# Nanobody mutations against a Propionibacteriaceae glutaredoxin

The target is a glutaredoxin from Propionibacteriaceae: MDMTHHPPTTAETNVSGLPGVTLLVTTGCQYCEDARSELSARSSRAELDLDIVSVGSAYGKALQAAHRPAMFPLVLIDGKRFSVGRLPRRKLDRALSKRAVR

The starting nanobody, numbered sequentially along its chain, is: DVQLVESGGGLVQPGGSLRLSCAASGFTLSRATMSWFRQAPGKEREFIGAIFWGSGYTYYAVSEKGRFTISRDNSKNTLYLQMNSLRPEDTAVYYCAAWVWDDDTDRLRATEYWGQGTLVTVSS

In silico complex, binder last:
């Protein structure tokens, strides 16, 4: 009876309900490397799904134009702006715990 | 060999609807962030929206205002763009694109692939 929901099809075996985190990075960015390391570790522990996007890609350029981050990295959680610059780990913990039941 | 092939374009009247398809081969959609772009004559390529590989979350450019819906069918390895309430200013070549990771374990490098495009003409 789910006519308003468009779930992934049967071939989508990894629809997890985990928070989707997008990390927009640029070259020569120390905060980007720190954030990538931290978010990758969380992803390997199944706390989130991580998407790393280079500002050099067309998608990355679109994200940069839409969000106009004052600094890198830009982090989105489920498409919503979460942070720029140094990854705020305590704030991230709170955001992830609210979505862990999904 | 990665390939993206758009289809479903054509001539449609203002107010009409059209569904575009992007058939992917050489990778599974679960390994990619897929997106739609368009390019109208004389204008720069414009981002429409994207679908996140994990949760299937969709993200749209603000200008679309809910007229367009991105979906995917992983069993058919196909991305869709449903366009409703079409207007003449939606006339453009529509492209699908994929950001496919070279190594899924570290996601440090990716290759960007583009389809050939499909023309949508909205005209009375």
């Amino acid at each position: 009876m789910d006519m308003t929901h468009h779930p992934p099809t049967t071939a989508e075996t990894n629809v997890s309900g985990l928070p989707g985190v997008t990390l927009l990075v640029t070259t020569g960015c120390q905060y980007c490397e720190d954030a990538r390391s931290e978010l990758s570790a969380r992803s390997s522990r199944a706390e989130l799904d991580l998407d790393i996007v280079s500002v050099g890609s067309a998608y990355g350029k679109a994200l940069q134009a839409a969000h106009r981050p004052a600094m890198f990295p830009l982090v989105l959680i489920d498409g919503k702006r979460f942070s720029v610059g140094r990854l705020p780990r305590r704030k991230l913990d709170r955001a992830l715990s609210k979505r862990a039941v999904r | 060999d990665v390939q993206l092939v758009e289809s479903g374009g054509g001539l449609v009247q203002p107010g009409g609807s059209l569904r575009l398809s992007c058939a992917a081969s050489g990778f599974t959609l679960s390994r990619a962030t897929m997106s739609w772009f368009r390019q109208a004559p004389g204008k720069e390529r414009e981002f429409i929206g994207a679908i996140f590989w994990g949760s299937g979350y969709t993200y749209y450019a603000v200008s679309e205002k809910g007229r367009f819906t991105i979906s995917r069918d992983n069993s058919k390895n196909t991305l869709y763009l449903q366009m409703n309430s079409l207007r003449p200013e939606d006339t453009a070549v529509y492209y699908c694109a994929a950001w496919v990771w070279d190594d899924d374990t570290d996601r440090l490098r990716a290759t960007e692939y583009w389809g050939q495009g499909t023309l949508v003409t909205v005209s009375s």

Every structure and change in binding here comes from computation, not measurement.

## Trial 1

What does G54->D + L108->W do to the starting design?

Predicted affinity falls sharply. Originally, G54 in CDR2 only grazes target N14 and D49, while L108 in CDR3 rests against target R36. The variant has no reliable pose. An aspartate might repel D49, or a tryptophan might crowd R36, but the pair cannot separate these possibilities. The starting design remains the incumbent, the best so far.

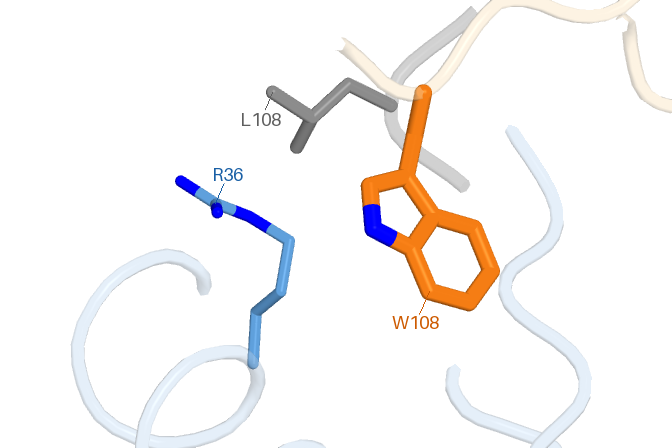
L108->W near target R36, overlaid on the earlier pose, with the old side chain gray, the new one orange and target residues blue. The close-ups each come from a single predicted structure, whose polar contacts are dashed; a bond that most other predictions lack is treated as absent in the text.

## Trial 2

How does the charge reversal E112->R fare?

It ranks far lower and is dropped. E112 in CDR3 lies against target S57 and A58 and hydrogen-bonds to the A58 backbone. A carboxylate can accept a bond from a backbone amide, whereas arginine's side chain cannot, which may explain why the variant cannot be placed with confidence.

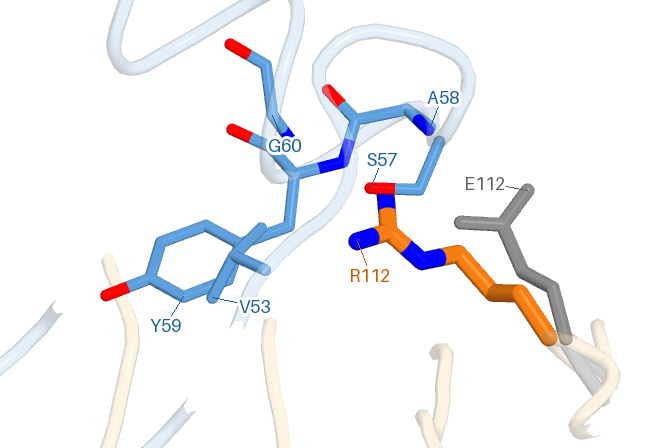
E112->R overlaid on the earlier pose, beside target S57, A58 and Y59.

## Trial 3

What follows from A50->W + Y57->A in CDR2?

The pair is computed to be strongly unfavorable, and the incumbent stays. Binder A50 sits against target Y59, while binder Y57 touches target D78 and G79 and hydrogen-bonds to the D78 backbone. No dependable pose emerges for the variant. Crowding at position 50, lost contact at position 57, or both could be responsible.

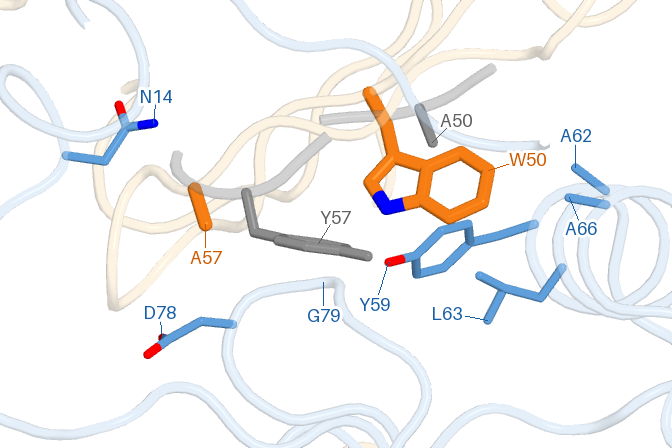
A50->W + Y57->A, with target Y59, A62, D78 and G79.

## Trial 4

What happens with Y59->R on the binder?

The result is a much poorer predicted binder and is set aside. The original CDR2 tyrosine lies against target L63 and G79. A flexible, charged side chain is plausibly a poor substitute for an aromatic ring beside leucine, although the new pose is too uncertain to show this.

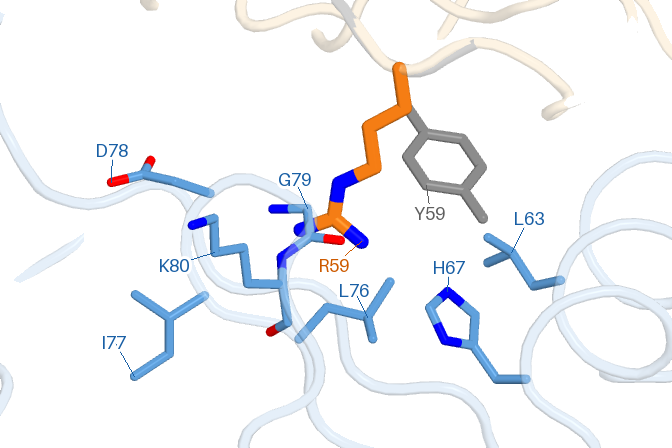
Binder Y59->R overlaid on the earlier pose, near target L63, D78 and G79.

## Trial 5

Where does T33->V + F52->R rank?

It ranks far below the incumbent. T33 in CDR1 hydrogen-bonds to target D51 and touches target Y59, while F52 in CDR2 covers target G20, D49 and D51. Valine keeps threonine's shape without its hydroxyl, and arginine brings positive charge toward the aspartates. With no trustworthy pose, this trial alone cannot assign blame.

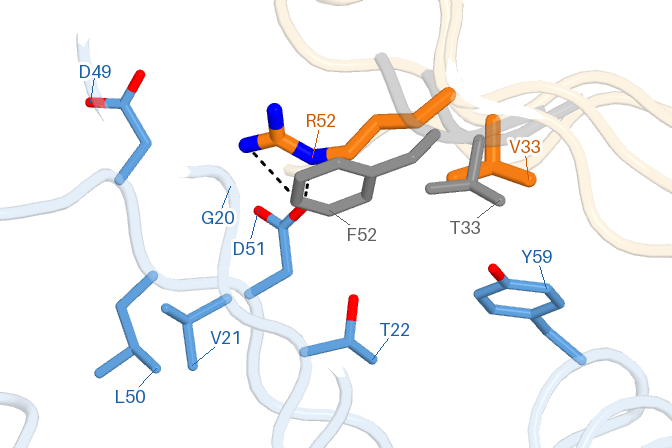
T33->V + F52->R, with target G20, D49, D51 and Y59.

## Trial 6

What does F52->R do by itself?

Predicted affinity is essentially unchanged, so the mutation is not kept. Like phenylalanine, R52 touches target G20 and D51. It adds salt bridges to target D49 and D51, plus hydrogen bonds to target T22 and the V21 and D49 backbones. The backbone of binder T58 also bonds to target H5.

The cost of stripping water from charged groups may offset these additions. The neutral result points to T33->V as the likely problem in trial 5.

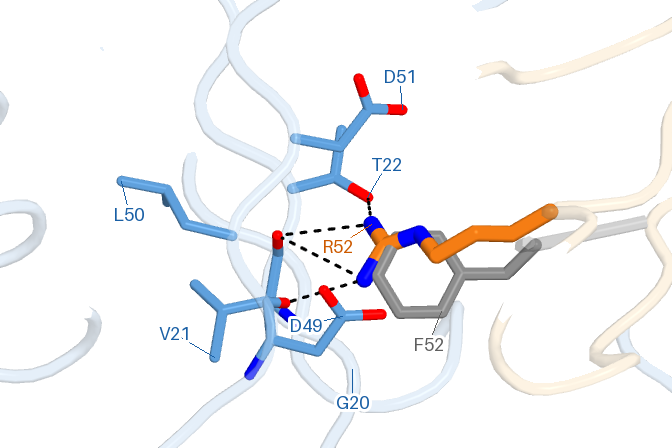
F52->R among target G20, V21, T22, D49 and D51.

## Trial 7

How does the design respond to T33->S?

Predicted affinity falls steeply, and T33 stays. Serine retains a hydroxyl that could bond to target D51, yet the variant has no convincing pose. Threonine's methyl group may therefore matter too, by meeting target Y59 or by holding the hydroxyl in position.

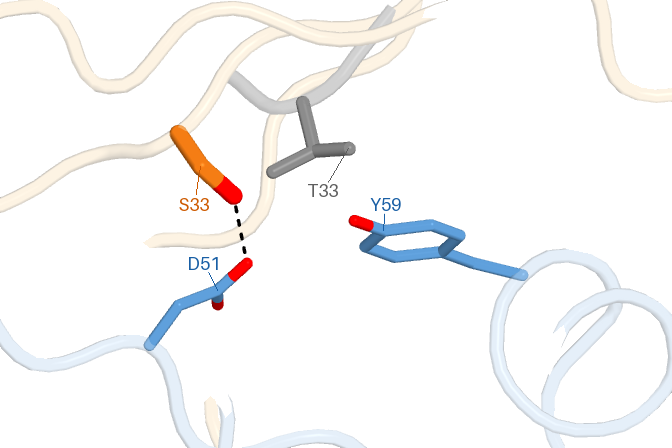
T33->S beside target D51 and Y59.

## Trial 8

What is the effect of Y57->R + E112->D?

The variant ranks about level with the incumbent, which is retained. R57 trades tyrosine's contacts with target D78 and G79 for salt bridges to D49 and D78, contact with G20 and a hydrogen bond to the L18 backbone. Binder D112 preserves glutamate's contacts with target S57 and A58, including the backbone bond, suggesting that either acid can serve.

The pose shifts, moving binder F52 from target G20 to target Y59. Binder T33 loses its bond to target D51, and binder R72 its salt bridge to target E12, so gains and losses may cancel.

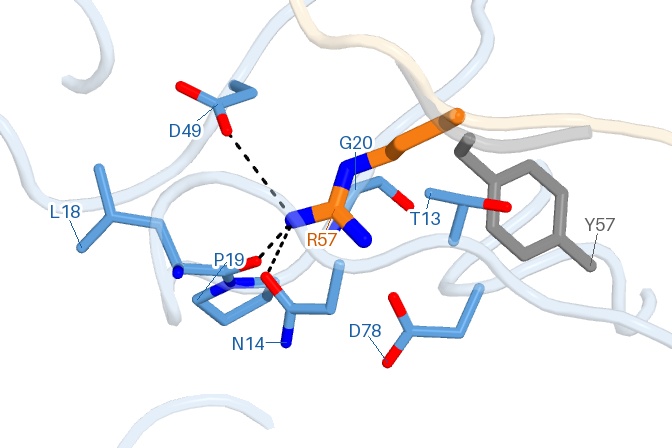
Y57->R near target L18, G20, D49 and D78, with the old binder overlaid on the new pose.

## Trial 9

How does T33->I + G54->D compare with the incumbent?

It is a poorer predicted binder and is discarded. Isoleucine cannot make threonine's hydrogen bond to target D51, and aspartate adds negative charge where glycine only brushes target N14 and D49. Either could hurt, but the pose is unresolved and neither mutation is isolated.

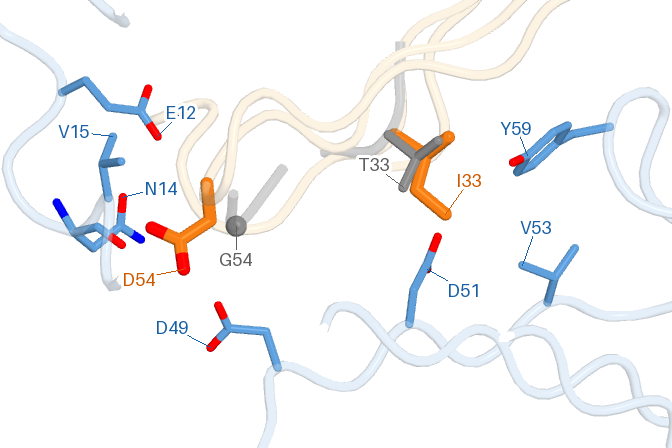
T33->I + G54->D overlaid on the earlier pose, near target N14, D49, D51 and Y59.

## Trial 10

What comes of T33->N?

It is computed to be highly unfavorable, leaving the incumbent in place. Asparagine can form hydrogen bonds, but no reliable pose shows it replacing threonine between target D51 and Y59. Together, the serine, valine, isoleucine and asparagine variants suggest that this site needs both a hydroxyl and a compact, branched shape.

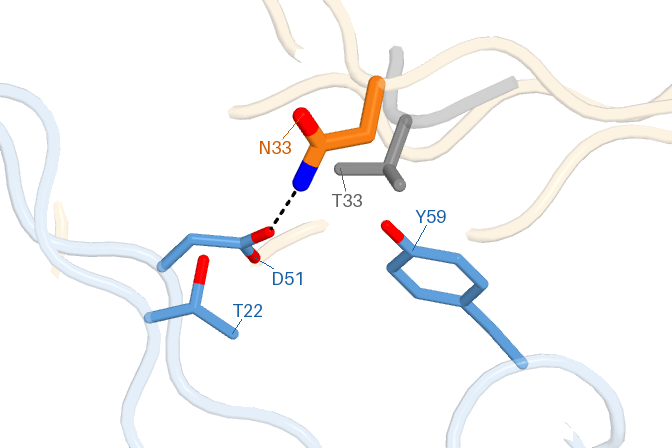
T33->N with target T22, D51 and Y59.

## Trial 11

How does F52->R + R107->Y fare?

Predicted affinity rises, and this variant becomes the incumbent. In CDR3, R107 touches target I52 and bonds to the L50 backbone. Its replacement, Y107, lies against target V25, R36 and I52 and hydrogen-bonds to E33. The pose shifts, and binder L108 reaches target T27. Where F52 covered target G20, D49 and D51, R52 touches L50 and D51 and bonds to the L50 backbone.

Since F52->R alone is neutral, the tyrosine probably drives the gain, perhaps by adding ring contact and removing positive charge near target R36. The mutations may also cooperate.

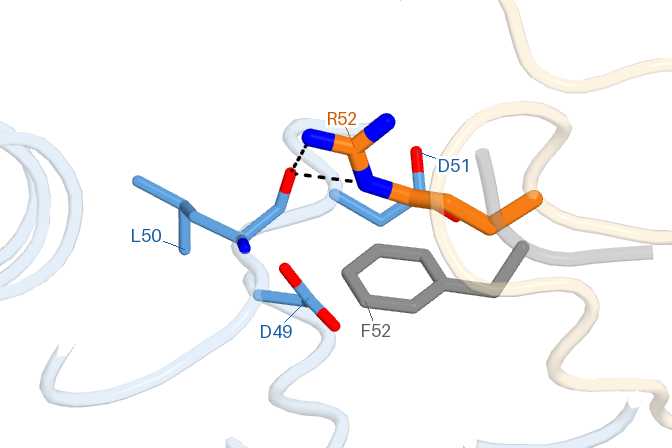
F52->R near target D49, L50 and D51, with the old binder overlaid on the new pose.

## Trial 12

What does W99->K do in CDR3?

The variant ranks far lower and is rejected. W99 hydrogen-bonds to the backbone of target I52 and rests on S54 and S57. Lysine can also donate hydrogen bonds, but yields no credible pose. The site may prefer a donor held in a rigid ring to one on a flexible, charged chain.

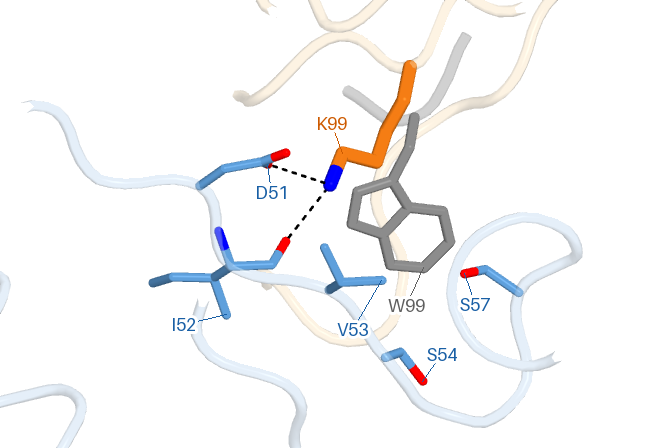
W99->K beside target I52, S54 and S57.

## Trial 13

What happens when the incumbent takes R52->L?

Predicted affinity falls, so R52 stays. Arginine touches target L50 and D51 and bonds to the L50 backbone, whereas leucine, in a shifted pose, keeps only the D51 contact. In this design, a nonpolar side chain seems less suited to the exposed backbone of the target strand.

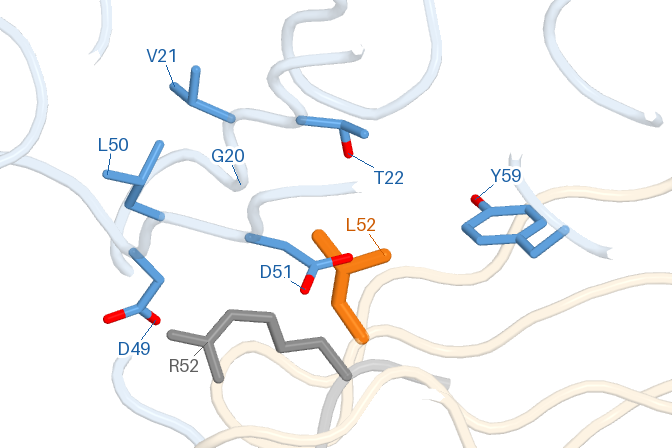
R52->L with target D49, L50 and D51.

## Trial 14

Where does W99->H rank?

It ranks higher and is carried forward. H99 keeps tryptophan's bond to the target I52 backbone, adds a hydrogen bond to D51, and touches V53 in place of S54 and S57. As the pose adjusts, binder R52 gains a salt bridge to target D51 but stops packing against L50. Binder Y57 and Y59 meet target P8 and H5, respectively.

Unlike lysine, histidine preserves a rigid ring, and its smaller size and additional nitrogen plausibly suit this polar site.

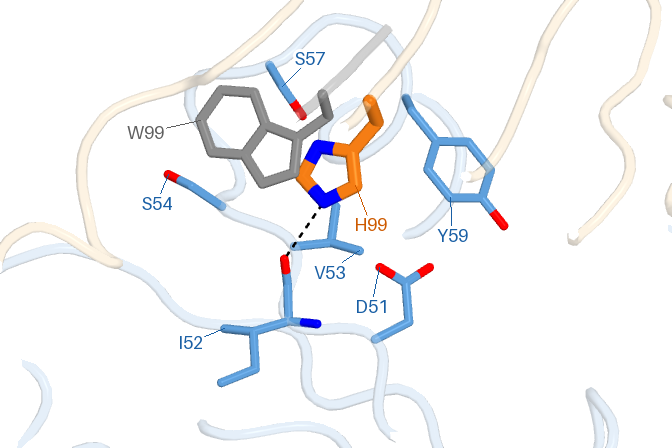
W99->H among target D51, I52, V53, S54 and S57.

## Trial 15

What is the effect of Y107->S?

The mutation is computed to be unfavorable and is not adopted. In the incumbent, Y107 contacts target V25, E33, R36 and I52 and hydrogen-bonds to the side chain and backbone of E33. Serine reaches only R36. A hydroxyl alone appears insufficient without the ring that fills the site and carries it toward E33.

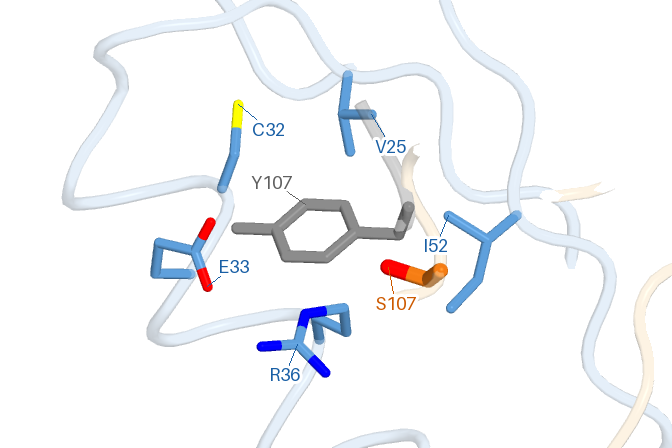
Y107->S with target V25, E33, R36 and I52.

## Trial 16

How does CDR3 respond to W101->P?

The variant is a poorer predicted binder, so W101 remains. Tryptophan rests against target I52, while proline scarcely reaches D51. Binder L108 also loses contact with target T26, and binder R52 exchanges its bond to the target L50 backbone for contact with G20 and bonds to the V21 and D49 backbones. Lost aromatic surface is a likely cause, though proline may also distort the loop.

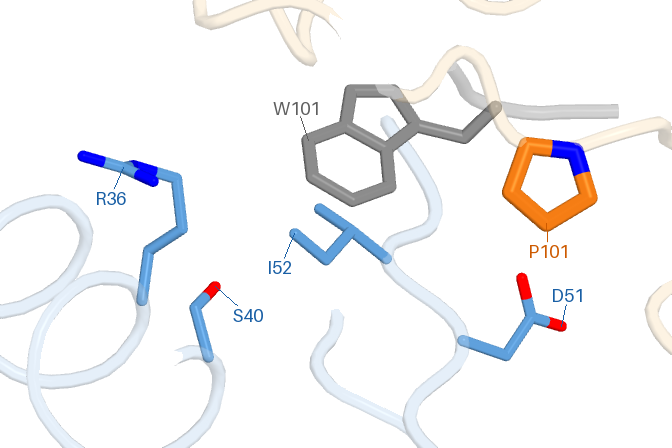
W101->P near target R36, S40, D51 and I52.

## Trial 17

What follows from W53->R in CDR2?

Predicted affinity rises, and the mutation is kept. W53 bonds to the target L50 backbone in the starting design but has no consistent contact in the incumbent. R53 forms a salt bridge with target D49 and lies against D51. Neighboring binder R52 gives up its L50 bond and its D51 contacts, salt bridge included, to touch target G20 and hydrogen-bond to T22 and the V21 backbone.

The gain plausibly comes from replacing an idle ring with a charge that complements the acidic strand.

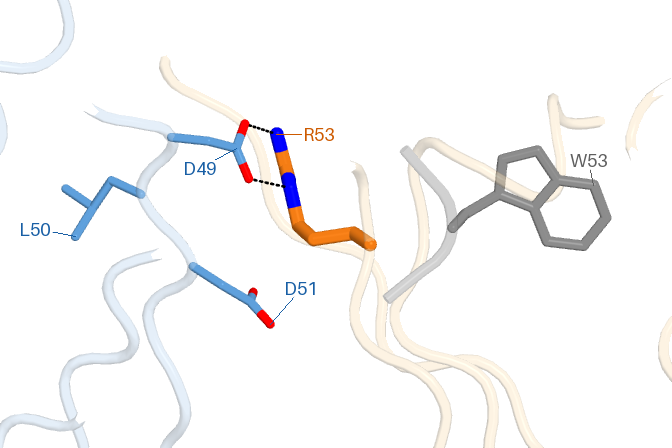
W53->R beside target D49, L50 and D51.

## The resulting design

The best design overall carries F52->R + W53->R + W99->H + R107->Y. It ranks far higher than the start, and its interface is predicted with confidence.

Its sequence is: DVQLVESGGGLVQPGGSLRLSCAASGFTLSRATMSWFRQAPGKEREFIGAIRRGSGYTYYAVSEKGRFTISRDNSKNTLYLQMNSLRPEDTAVYYCAAHVWDDDTDYLRATEYWGQGTLVTVSS

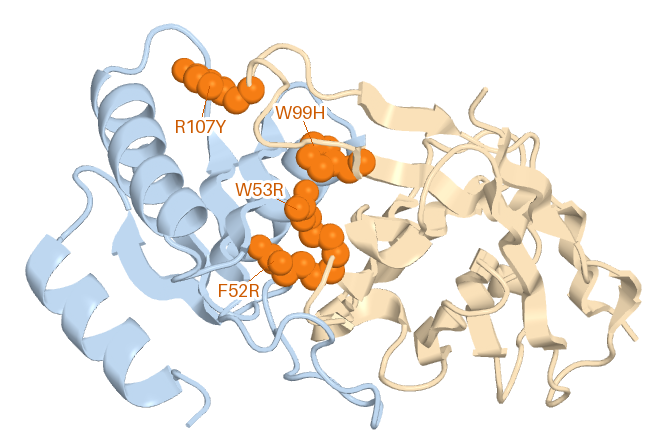
The whole final complex, with the target pale blue, the binder pale orange and side chains that differ from the start as orange spheres.

## What this target wants

The predictions favor well-placed polar groups along the target strand from D49 to V53. On the binder, that means threonine at 33 and histidine at 99 bonding to target D51, and arginines at 52 and 53 pairing with target D49. They also favor large aromatic side chains in CDR3, with W101 against the strand and Y107 spanning target V25, E33, R36 and I52.

Around target A58 and Y59, the modelled interface uses an acid at binder position 112 to engage the backbone, supported by binder F37, A50 and W114. Binder Y57 and Y59 lie against the target's N-terminal loop.

The predictions argue against replacing binder T33, putting arginine at 59 or 112 or lysine at 99, and shrinking the side chains at 101 or 107. They also caution that added salt bridges need not raise predicted affinity, especially when the pose shifts and existing contacts are lost.